The target is a response regulator from Ignavibacteria, possibly one domain of a longer protein. Response regulators are bacterial signalling proteins, typically switched by phosphorylation of an aspartate. The binder is a nanobody, a single antibody domain of 118 residues that meets its target mainly through three loops, CDR1, CDR2 and CDR3. Nothing here was tested at the bench: the structures, and every effect on binding, are computational predictions. Residues are numbered sequentially along each chain.

Target sequence: MNILIVDDNVNVRHMIKEMLADFVNEIYECSDGLSAVEFYQKYQPDVVLMDIKMKKLNGLLATERIMRIDAKAKVIIVSNYDDDFMRTETKRIGAIQYFKKEDIHKLPEYIKVISKN

Starting nanobody: EVQLQESGGGLVQAGGSLRLSCAASGSTSSIASYGWYRQAPGKQREVVAVIMYYGGPSYVDSVKGRFTISRDNAKNTVYLQMNSLKPEDTAVYYCNVALDGEVLEGEWGKGTLVTVSS

Predicted structure:
């Protein structure tokens, strides 16, 4: 399984990488939504972990673009935002799950479940 | 530019406690998060705990329940309270500050040595 992490926060990316290191093949990283779309096309990751608040292109817009490129894309939103609007928008654009950054300790189990396909 | 100063390392018996501090100075208005990392002899540097400038902490499993990361935003300072220390916690501990925006790499401190004797 190959993963793309999209977050402009290096400490968050390092923590996610540490949590996933034992069971993923490759981890790609970038720090903005435009790069996320480019890296998705280039590397064809199995899962995208997408922050919302970023420079150049926010994560919701980046997710919409990725879903247009590949309707089967598996995008998980990982963000500090946690309100009903953001959760509703996450569903509307077709992301498969939403995690608060304080809940990233739940990512490994979720990813293992979805990787069985 | 952000400058980082770690302190609080030292020698402690197994089961003991230490509190690390890291003060950030310089261009600190865009700090987005803090991280504590460690590097044991012969090993790669690894993340230990992170905390968002606005938000909660996260920990690696090996320190969960024993270590607590906290911050004082008014002082631009991050802390690591290390309890129930084990010899395998022996390492040089580094703090990292990530700024809001476009940087892929944060700013690193020089490190502080923690030695836990059995």
């Amino acid at each position: 399984m190959n993963i793309l992490i999209v977050d402009d926060n290096v400490n968050v990316r390092h923590m996610i990488k540490e949590m996933l290191a034992d069971f993923v093949n490759e981890i790609y990283e970038c720090s903005d939504g435009l790069s996320a779309v480019e890296f998705y096309q280039k590397y064809q990751p199995d899962v995208v972990l997408m922050d919302i608040k970023m420079k150049k292109l926010n994560g919701l817009l980046a997710t919409e673009r990725i879903m247009r490129i590949d309707a089967k894309a598996k995008v998980i939103i990982v963000s500090n935002y946690d309100d009903d609007f953001m959760r509703t928008e996450t569903k509307r654009i077709g992301a498969i799950q939403y995690f608060k950054k304080e809940d990233i300790h739940k990512l490994p189990e979720y990813i293992k479940v979805i990787s069985k396909n | 530019e952000v400058q980082l100063q770690e302190s609080g390392g030292g020698l402690v018996q197994a089961g003991g406690s230490l509190r690390l501090s890291c003060a950030a100075s310089g261009s600190t208005s865009s700090i987005a998060s803090y991280g504590w990392y460690r590097q044991a002899p012969g090993k790669q540097r690894e993340v230990v705990a992170v905390i968002m400038y606005y938000g909660g902490p996260s920990y690696v499993d090996s320190v969960k329940g024993r270590f607590t990361i906290s911050r004082d935003n008014a002082k631009n300072t991050v802390y690591l309270q290390m309890n129930s220390l084990k010899p395998e916690d022996t390492a040089v501990y580094y703090c990292n500050v990530a700024l809001d925006g476009e940087v892929l790499e944060g700013e690193w401190g020089k490190g502080t040595l923690v030695t836990v004797s059995s």

The site centres on a target helix running from Val10 to Met19. Asp8 and Asn9 lead into it, and Ser31, Lys55 and Asn80 sit in loops nearby. Lys101 and Glu102, also in a loop, lie beside Ile104 and His105. The surface is mixed: greasy around Met15 and Ile104, acidic at Asp8, Glu18 and Glu102, basic at Arg13, Lys55 and Lys101.

In the starting model, binder Ser33 hydrogen-bonds to target Asn9 and Asn11, while framework residues Tyr37, Val47 and Val60 cover the helix. Two binder acids face target acids: Glu46 near Glu18, and Asp100 near Asp8. This design is the first baseline.

## Step 1: S33Y + M52F + E102D

Against the target, S33Y + M52F + E102D makes for a worse binder, by prediction, so the baseline stays. In the baseline, Ser33 in CDR1 hydrogen-bonds to Asn9 and Asn11, Met52 in CDR2 rests on Val12 and Lys101, and Glu102 in CDR3 makes only slight contact with Ser31 and Lys55. The model finds no reliable placement for the edited binder, so its new contacts can't be read. One possible reason is size: tyrosine is far bulkier than the serine it replaces.

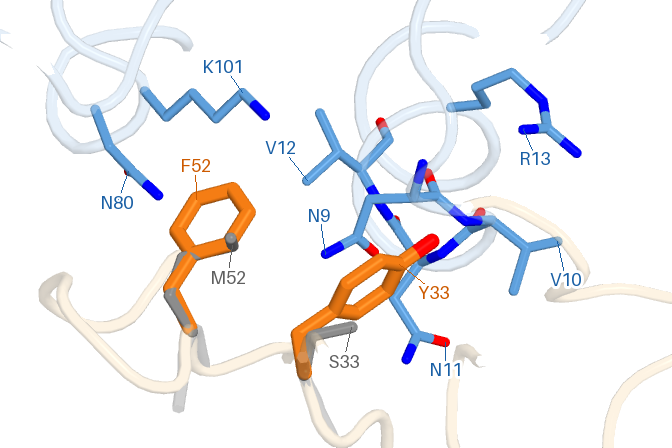
Close-up of S33Y and M52F near target residues Asn9, Asn11, Val12 and Lys101, with the old side chains gray, the new ones orange and the target's residues blue; the variant is laid onto the earlier design's pose. Throughout, dashed lines are the polar contacts of just the one model drawn; some don't hold up in repeat predictions, and the text doesn't count them.

## Step 2: A32Q + Y34L + S58N

There is reason to expect that A32Q + Y34L + S58N makes binding to the target neither stronger nor weaker, and the baseline is kept. The visible change is in CDR2. Ser58 packs against Met15 and Ile104; Asn58 keeps those contacts, adds Met19 and Glu102, and its side chain hydrogen-bonds to the backbone of Lys101. In CDR1, Gln32 grazes Asp8 as well as Asn9, and Leu34 touches Asn11 as lightly as Tyr34 did. The contacts alone don't explain why these additions bring no predicted gain.

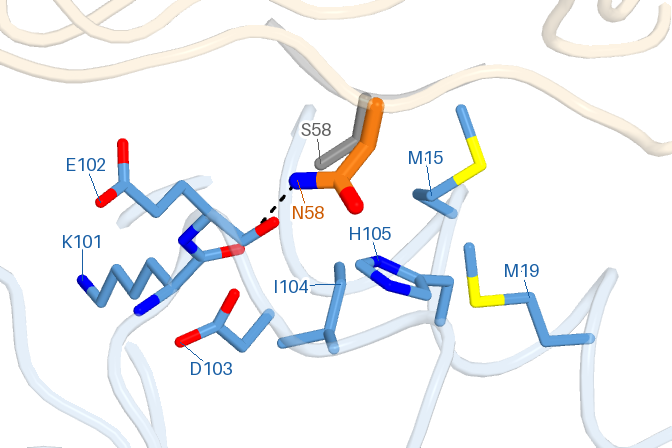
Close-up of S58N beside target residues Met15, Met19, Lys101, Glu102 and Ile104.

## Step 3: P57K + S58G + G101I

Given P57K + S58G + G101I, the model would expect binding that is diminished, and the baseline is unchanged. Pro57 in CDR2 lightly touches Glu102, Ser58 packs on Met15 and Ile104, and Gly101 in CDR3 brushes Asp8 and Lys55. The edited complex has no dependable pose. Glycine has no side chain to cover Met15 and Ile104, which may contribute, but the three edits can't be separated.

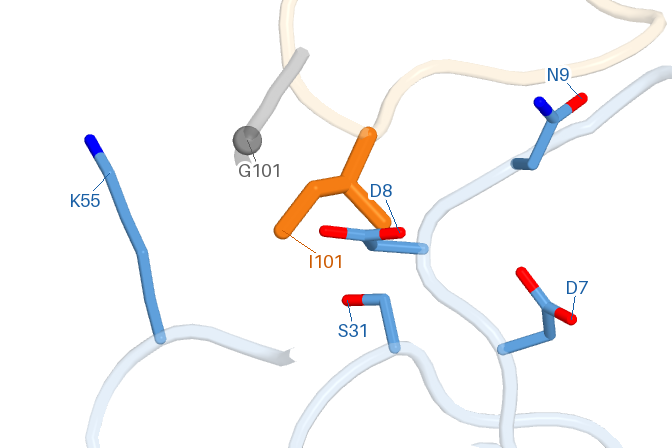
Close-up of G101I near target residues Asp8 and Lys55, with the variant laid onto the earlier design's pose.

## Step 4: A98V + G106D

Binding to the target is what is examined for the A98V + G106D variant, and the predicted result is a loss relative to the running best, which stays in place. Both positions are in CDR3. Ala98 lies lightly against Asn9, Val10 and Asn11, and Gly106 just reaches Val10. No trustworthy pose emerges for the variant. Both edits add bulk to small residues beside the helix, so crowding is a reasonable suspicion, though not a demonstrated cause.

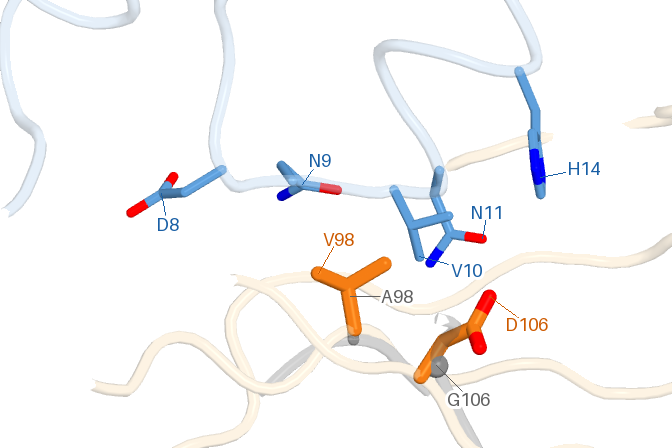
Close-up of A98V and G106D near target residues Asn9, Val10 and Asn11, with the variant laid onto the earlier design's pose.

## Step 5: S33D + V50L + V97S

Against the target, S33D + V50L + V97S is predicted to make for a worse binder, and the baseline carries on. Ser33 is again the residue hydrogen-bonding to Asn9 and Asn11. Val50 in CDR2 packs on Asn11 and Met15, and Val97 in CDR3 grazes Asn11. The new interface can't be modelled with confidence. Asp33 would bring a negative charge to a stretch that already holds the target's Asp8, which may count against it; the other two edits could matter as well.

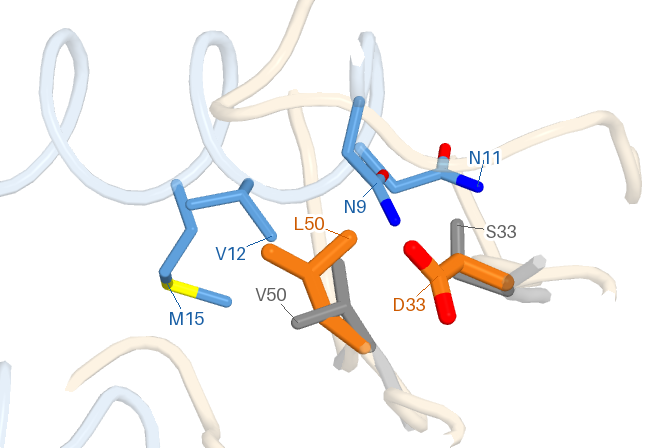
Close-up of S33D and V50L near target residues Asn9, Asn11 and Met15, with the variant laid onto the earlier design's pose.

## Step 6: S33P + S58L

There is reason to expect that S33P + S58L makes binding to the target weaker, so the baseline remains. The original serines do different jobs: Ser33 hydrogen-bonds to Asn9 and Asn11, while Ser58 packs on Met15 and Ile104. The variant's pose is too uncertain to show what replaces them. Proline's side chain can't hydrogen-bond, so the loss at position 33 is a plausible cause. Leu58 faces a greasy patch that should tolerate it, but this pairing can't test that.

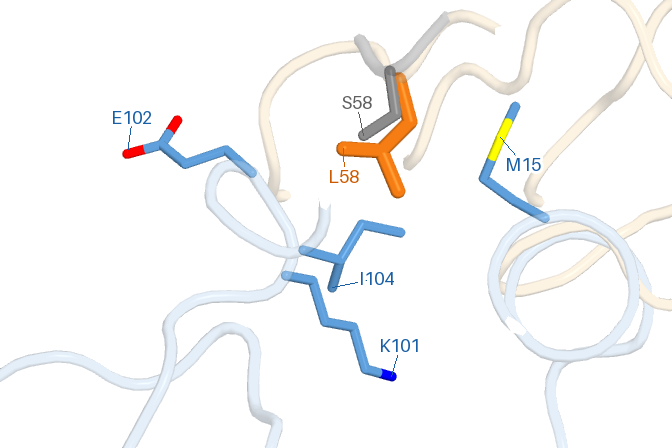
Close-up of S58L near target residues Met15, Lys101, Glu102 and Ile104, with the variant laid onto the earlier design's pose.

## Step 7: A98R + E105Q

Given A98R + E105Q, the model would expect binding that is diminished, and the baseline holds. Ala98 touches Asn9, Val10 and Asn11 lightly, and Glu105, also in CDR3, barely meets Val10. With the edits in place, the prediction doesn't settle on a pose. Arginine is long and charged where alanine is small and neutral, so a poor fit at position 98 is a likely contributor. E105Q removes a negative charge, and its share is unknown.

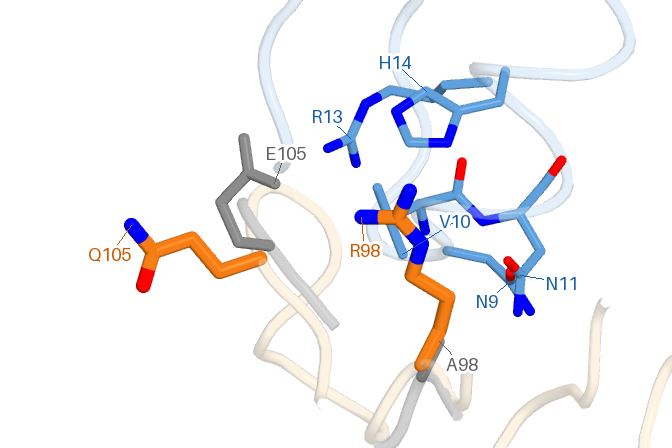
Close-up of A98R and E105Q near target residues Asn9, Val10, Asn11 and His14, with the variant laid onto the earlier design's pose.

## Step 8: V97L + L104E

Binding to the target is what is examined for the V97L + L104E variant, and the predicted result is a gain over the running best, so it becomes the new baseline. Leu97 touches Asn11 as lightly as Val97 did. Leu104 had packed on Ser31 and hydrogen-bonded to Arg13 through its backbone; Glu104 makes no steady contact. Its neighbour Val103 takes over both roles and also packs on Asp8. A negative side chain may simply be more comfortable than leucine near Arg13, but the pair was tested together.

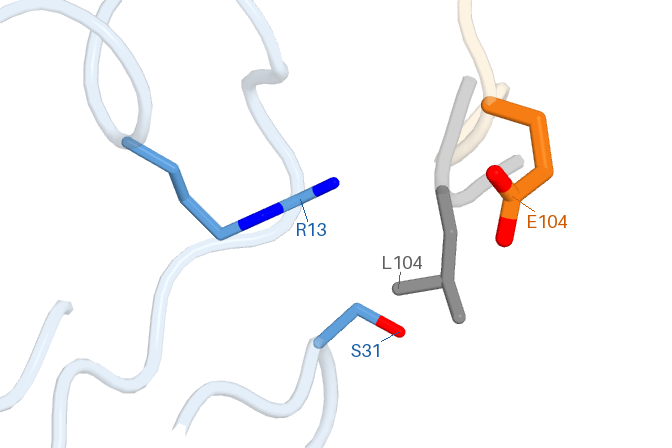
Close-up of L104E near target residues Arg13 and Ser31.

## Step 9: A32L + Y54E + D100E

Against the target, A32L + Y54E + D100E makes for a much better binder, by prediction, and all three edits enter the baseline. Ala32 in CDR1 only grazed Asn9, whereas Leu32 packs on Asp8 and Asn9. In CDR3, Asp100 sat close to the like-charged Asp8, while the longer Glu100 packs on Lys55. Position 54 in CDR2 still only brushes Asn80, and Val103 gives up its packing on Asp8. Exchanging an acid-acid approach for an acid-base one is a sensible partial explanation, though the edits' shares aren't resolved.

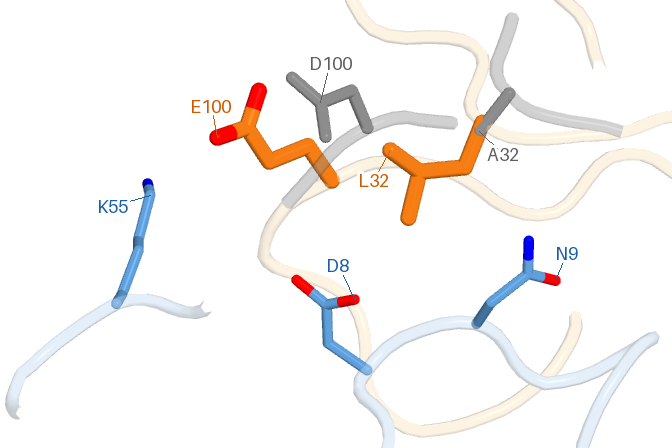
Close-up of A32L and D100E near target residues Asp8, Asn9 and Lys55.

## Step 10: L99Q + E104D

There is reason to expect that L99Q + E104D makes binding to the target neither stronger nor weaker, and the baseline stays as it is. Both edits are in CDR3. Leu99 had slight contact with Asp8, and Gln99 has none that lasts. Asp104 touches Val10 and Arg13 lightly, just as Glu104 did, and keeps the negative charge. Around them, Asn96 gains packing and a backbone hydrogen bond to Asn11, while Val103 loses its backbone hydrogen bond to Arg13. These changes may roughly offset each other.

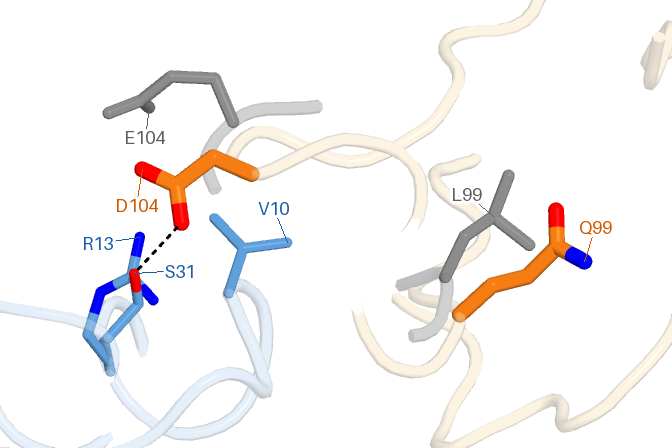
Close-up of L99Q and E104D near target residues Val10, Arg13 and Ser31.

## Step 11: S33Y + L97A + E105R

Given S33Y + L97A + E105R, the model would expect binding that is greatly diminished, and the baseline is retained. Ser33 still hydrogen-bonds to Asn9 and Asn11, Leu97 lies lightly on Val10 and Asn11, and Glu105 now hydrogen-bonds to His14. The variant yields no pose worth reading. E105R reverses the charge at a residue in direct use, and S33Y again puts a large ring in place of a small serine. Either could hurt, and the combination doesn't say which.

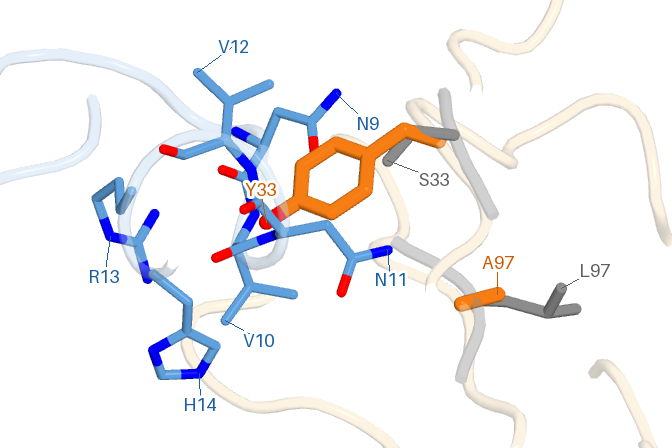
Close-up of S33Y and L97A near target residues Asn9, Val10 and Asn11, with the variant laid onto the earlier design's pose.

## Step 12: V103D + E104M

Binding to the target is what is examined for the V103D + E104M variant, and the predicted result is parity with the running best, so the baseline doesn't move. The two neighbours in CDR3 trade roles. Val103 had supplied the backbone hydrogen bond to Arg13 and the packing on Ser31; Asp103 does neither. Met104 picks up both and also packs on Arg13, Glu29 and Cys30. Asn96 gains a backbone hydrogen bond to Asn11. The replacement contacts probably compensate for those lost.

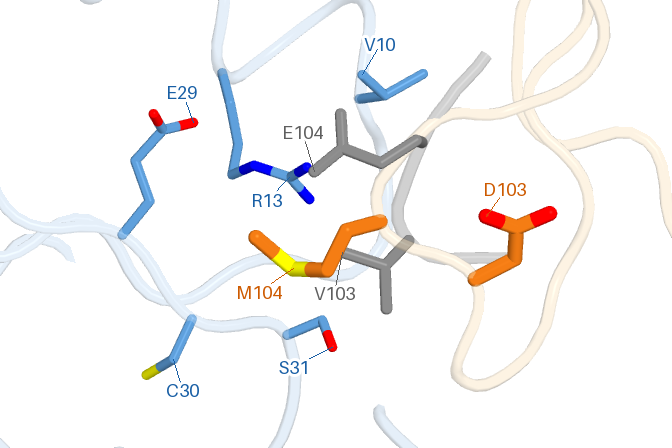
Close-up of V103D and E104M near target residues Arg13, Glu29, Cys30 and Ser31.

## Step 13: L32A + E104L

Against the target, L32A + E104L is predicted to make for a far worse binder, and the baseline is kept. Leu32 packs on Asp8 and Asn9, and Glu104 lies lightly against Val10 and Arg13. The model can't place the edited binder reliably. Alanine is probably too short to keep Leu32's contacts, and E104L removes a negative charge near Arg13. Both edits restore the starting residues, but their separate costs remain unknown.

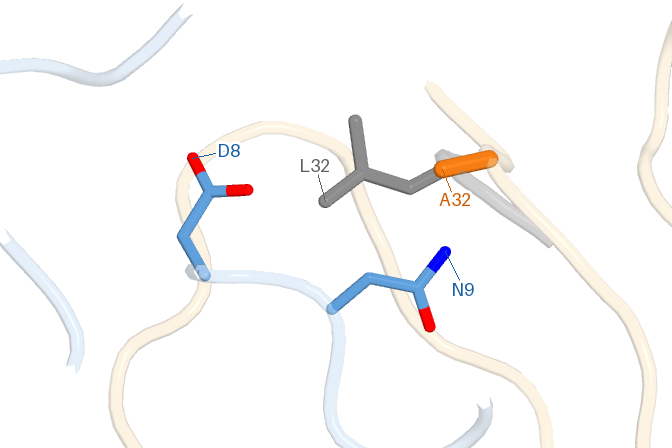
Close-up of L32A near target residues Asp8 and Asn9.

## Step 14: M52L + S58M + Y59F

There is reason to expect that M52L + S58M + Y59F makes binding to the target stronger, and the trio joins the baseline. All three edits are in CDR2. Leu52 packs only on Lys101, where Met52 also reached Val12 and Asn80. Met58 keeps Ser58's packing on Met15 and Ile104 but gives up its hydrogen bond to the backbone of Lys101. Phe59 touches Met15 and Met19 as lightly as Tyr59 did. A larger greasy side chain at 58 suits Met15 and Ile104, a likely but unisolated benefit.

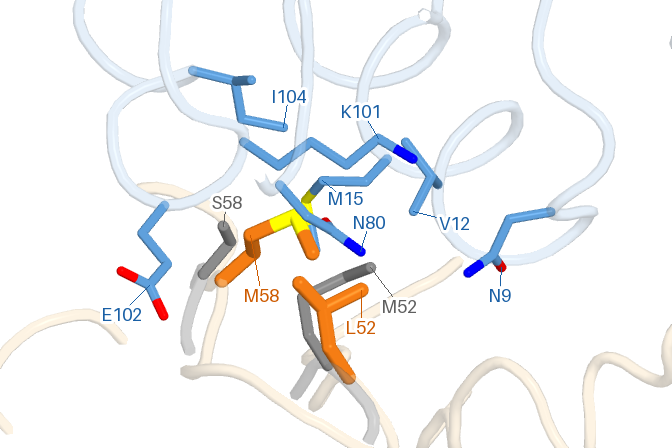
Close-up of M52L and S58M near target residues Val12, Met15, Asn80, Lys101 and Ile104.

## Step 15: L52F + V103R

Given L52F + V103R, the model would expect binding that is greatly diminished, and the baseline stays. Phe52 actually touches more than Leu52, packing on Val12, Asn80 and Lys101. Arg103, however, loses Val103's packing on Ser31 and its backbone hydrogen bond to Arg13. Glu104 takes up that hydrogen bond and adds one to Ser31, while Gly56 loses its backbone hydrogen bond to Glu102. Placing an arginine near the target's Arg13 is a plausible liability, but the contacts don't fully account for so large a drop.

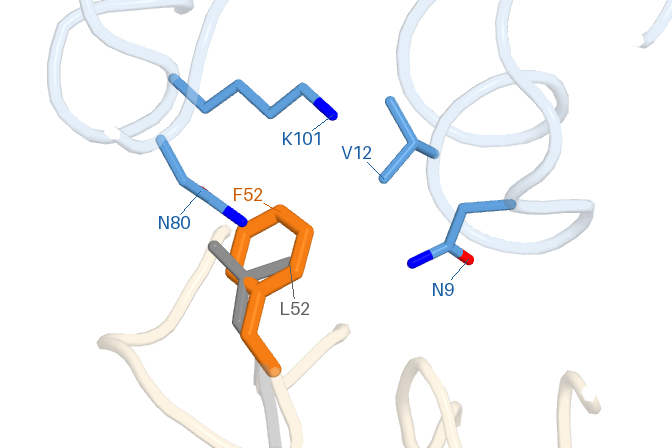
Close-up of L52F near target residues Val12, Asn80 and Lys101.

## Step 16: M58S + A98I + E100S

Binding to the target is what is examined for the M58S + A98I + E100S variant, and the predicted result is a large loss relative to the running best, which is kept. Ser58 holds on to Met15 but loses Ile104. Ile98 shifts from Asn9 to Val10 and Asn11. Ser100 has no steady contact, where Glu100 packed on Lys55, and Val103 drops its backbone hydrogen bond to Arg13. Serine is both shorter than glutamate and uncharged, which fits the lost contact with Lys55; how the penalty divides is unclear.

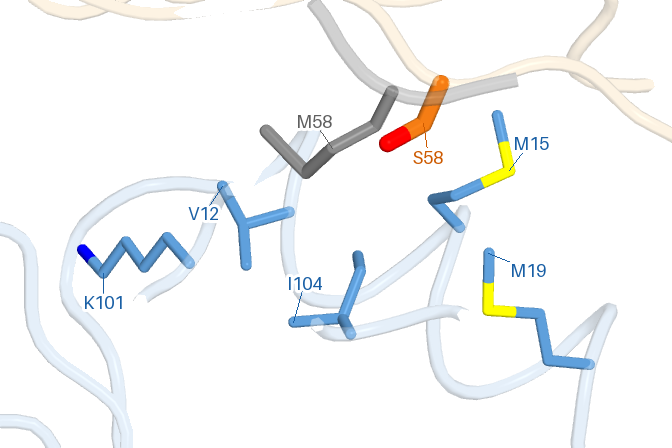
Close-up of M58S near target residues Met15, Lys101 and Ile104.

## Step 17: Y34F + F59M + E100Q

Against the target, Y34F + F59M + E100Q makes for a worse binder, by prediction, and the baseline is unchanged. Phe34 grazes Asn11 just as Tyr34 did. Met59 keeps light contact with Met15 but loses Met19. Gln100 still packs on Lys55, but without glutamate's negative charge, which may be part of the cost. Elsewhere Asn96 gains packing on Asn11, and Ala98 loses its packing on Asn9.

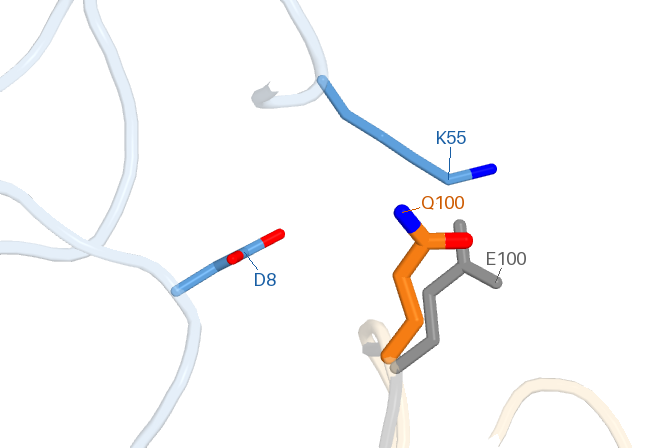
Close-up of E100Q near target residues Asp8 and Lys55.

## Step 18: G55R + A98P + E102M

There is reason to expect that G55R + A98P + E102M makes binding to the target much weaker, so the baseline stands. Gly55 in CDR2 lightly touches Glu102 of the target, Ala98 packs on Asn9, and the binder's own Glu102 grazes Asp8. No clear pose is predicted for the variant. Arg55 might look attractive beside an acid, but it is a very large replacement for glycine, and bulk may outweigh charge. The other two edits could share the blame.

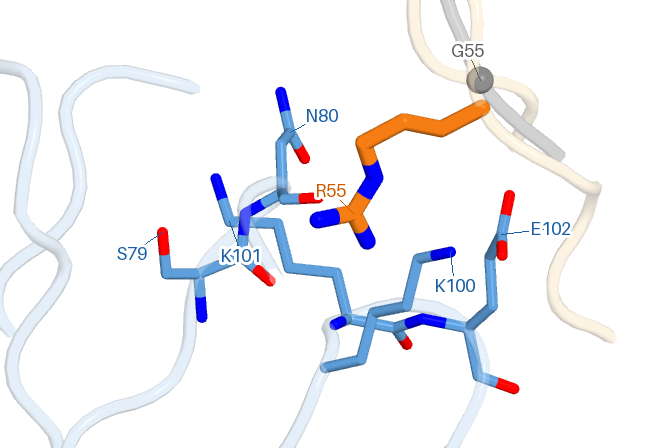
Close-up of G55R near target residues Asn80, Lys101 and Glu102, with the variant laid onto the earlier design's pose.

## The best design

The best design overall is the one from step 14. It combines V97L, L104E, A32L, Y54E, D100E, M52L, S58M and Y59F, and is predicted to bind far better than the start.

Best design: EVQLQESGGGLVQAGGSLRLSCAASGSTSSILSYGWYRQAPGKQREVVAVILYEGGPMFVDSVKGRFTISRDNAKNTVYLQMNSLKPEDTAVYYCNLALEGEVEEGEWGKGTLVTVSS

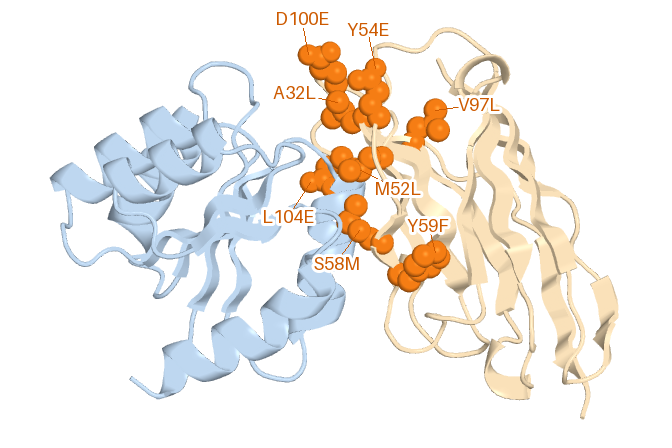
The whole final complex, with the target pale blue, the binder pale orange and the side chains that differ from the start shown as orange spheres.

## What this target wants from a binder

The predictions favor a small, hydrogen-bonding serine at position 33, facing Asn9 and Asn11. Tyrosine, aspartate and proline all appear there only in losing combinations. Next to it, leucine at 32 is favored for packing on Asp8 and Asn9.

At position 100, opposite Lys55, glutamate is favored: aspartate sat near Asp8 instead, and serine and glutamine came with losses. At 58, the patch formed by Met15 and Ile104 seems to suit methionine. Asparagine was neutral, while glycine and leucine fell in losing sets, leucine alongside a doubtful proline.

Position 98 favors alanine, since valine, arginine, isoleucine and proline all accompanied losses. Glycines 55 and 101 are best left small. Leucine is the safer choice at 52, as phenylalanine failed in two combinations despite good modelled contacts.

Arg13 wants a backbone hydrogen bond from CDR3, which either 103 or 104 can supply. Position 104 tolerates glutamate, aspartate or methionine, but arginine at 103 is a risk. Glutamate at 105, hydrogen-bonded to His14, is worth keeping. The framework contacts of Tyr37, Val47 and Val60 with the helix were never varied, nor was Glu46, which still sits near the like-charged Glu18.

Most of these edits were tried in company, so each preference is a lead for single-edit tests, not a settled rule.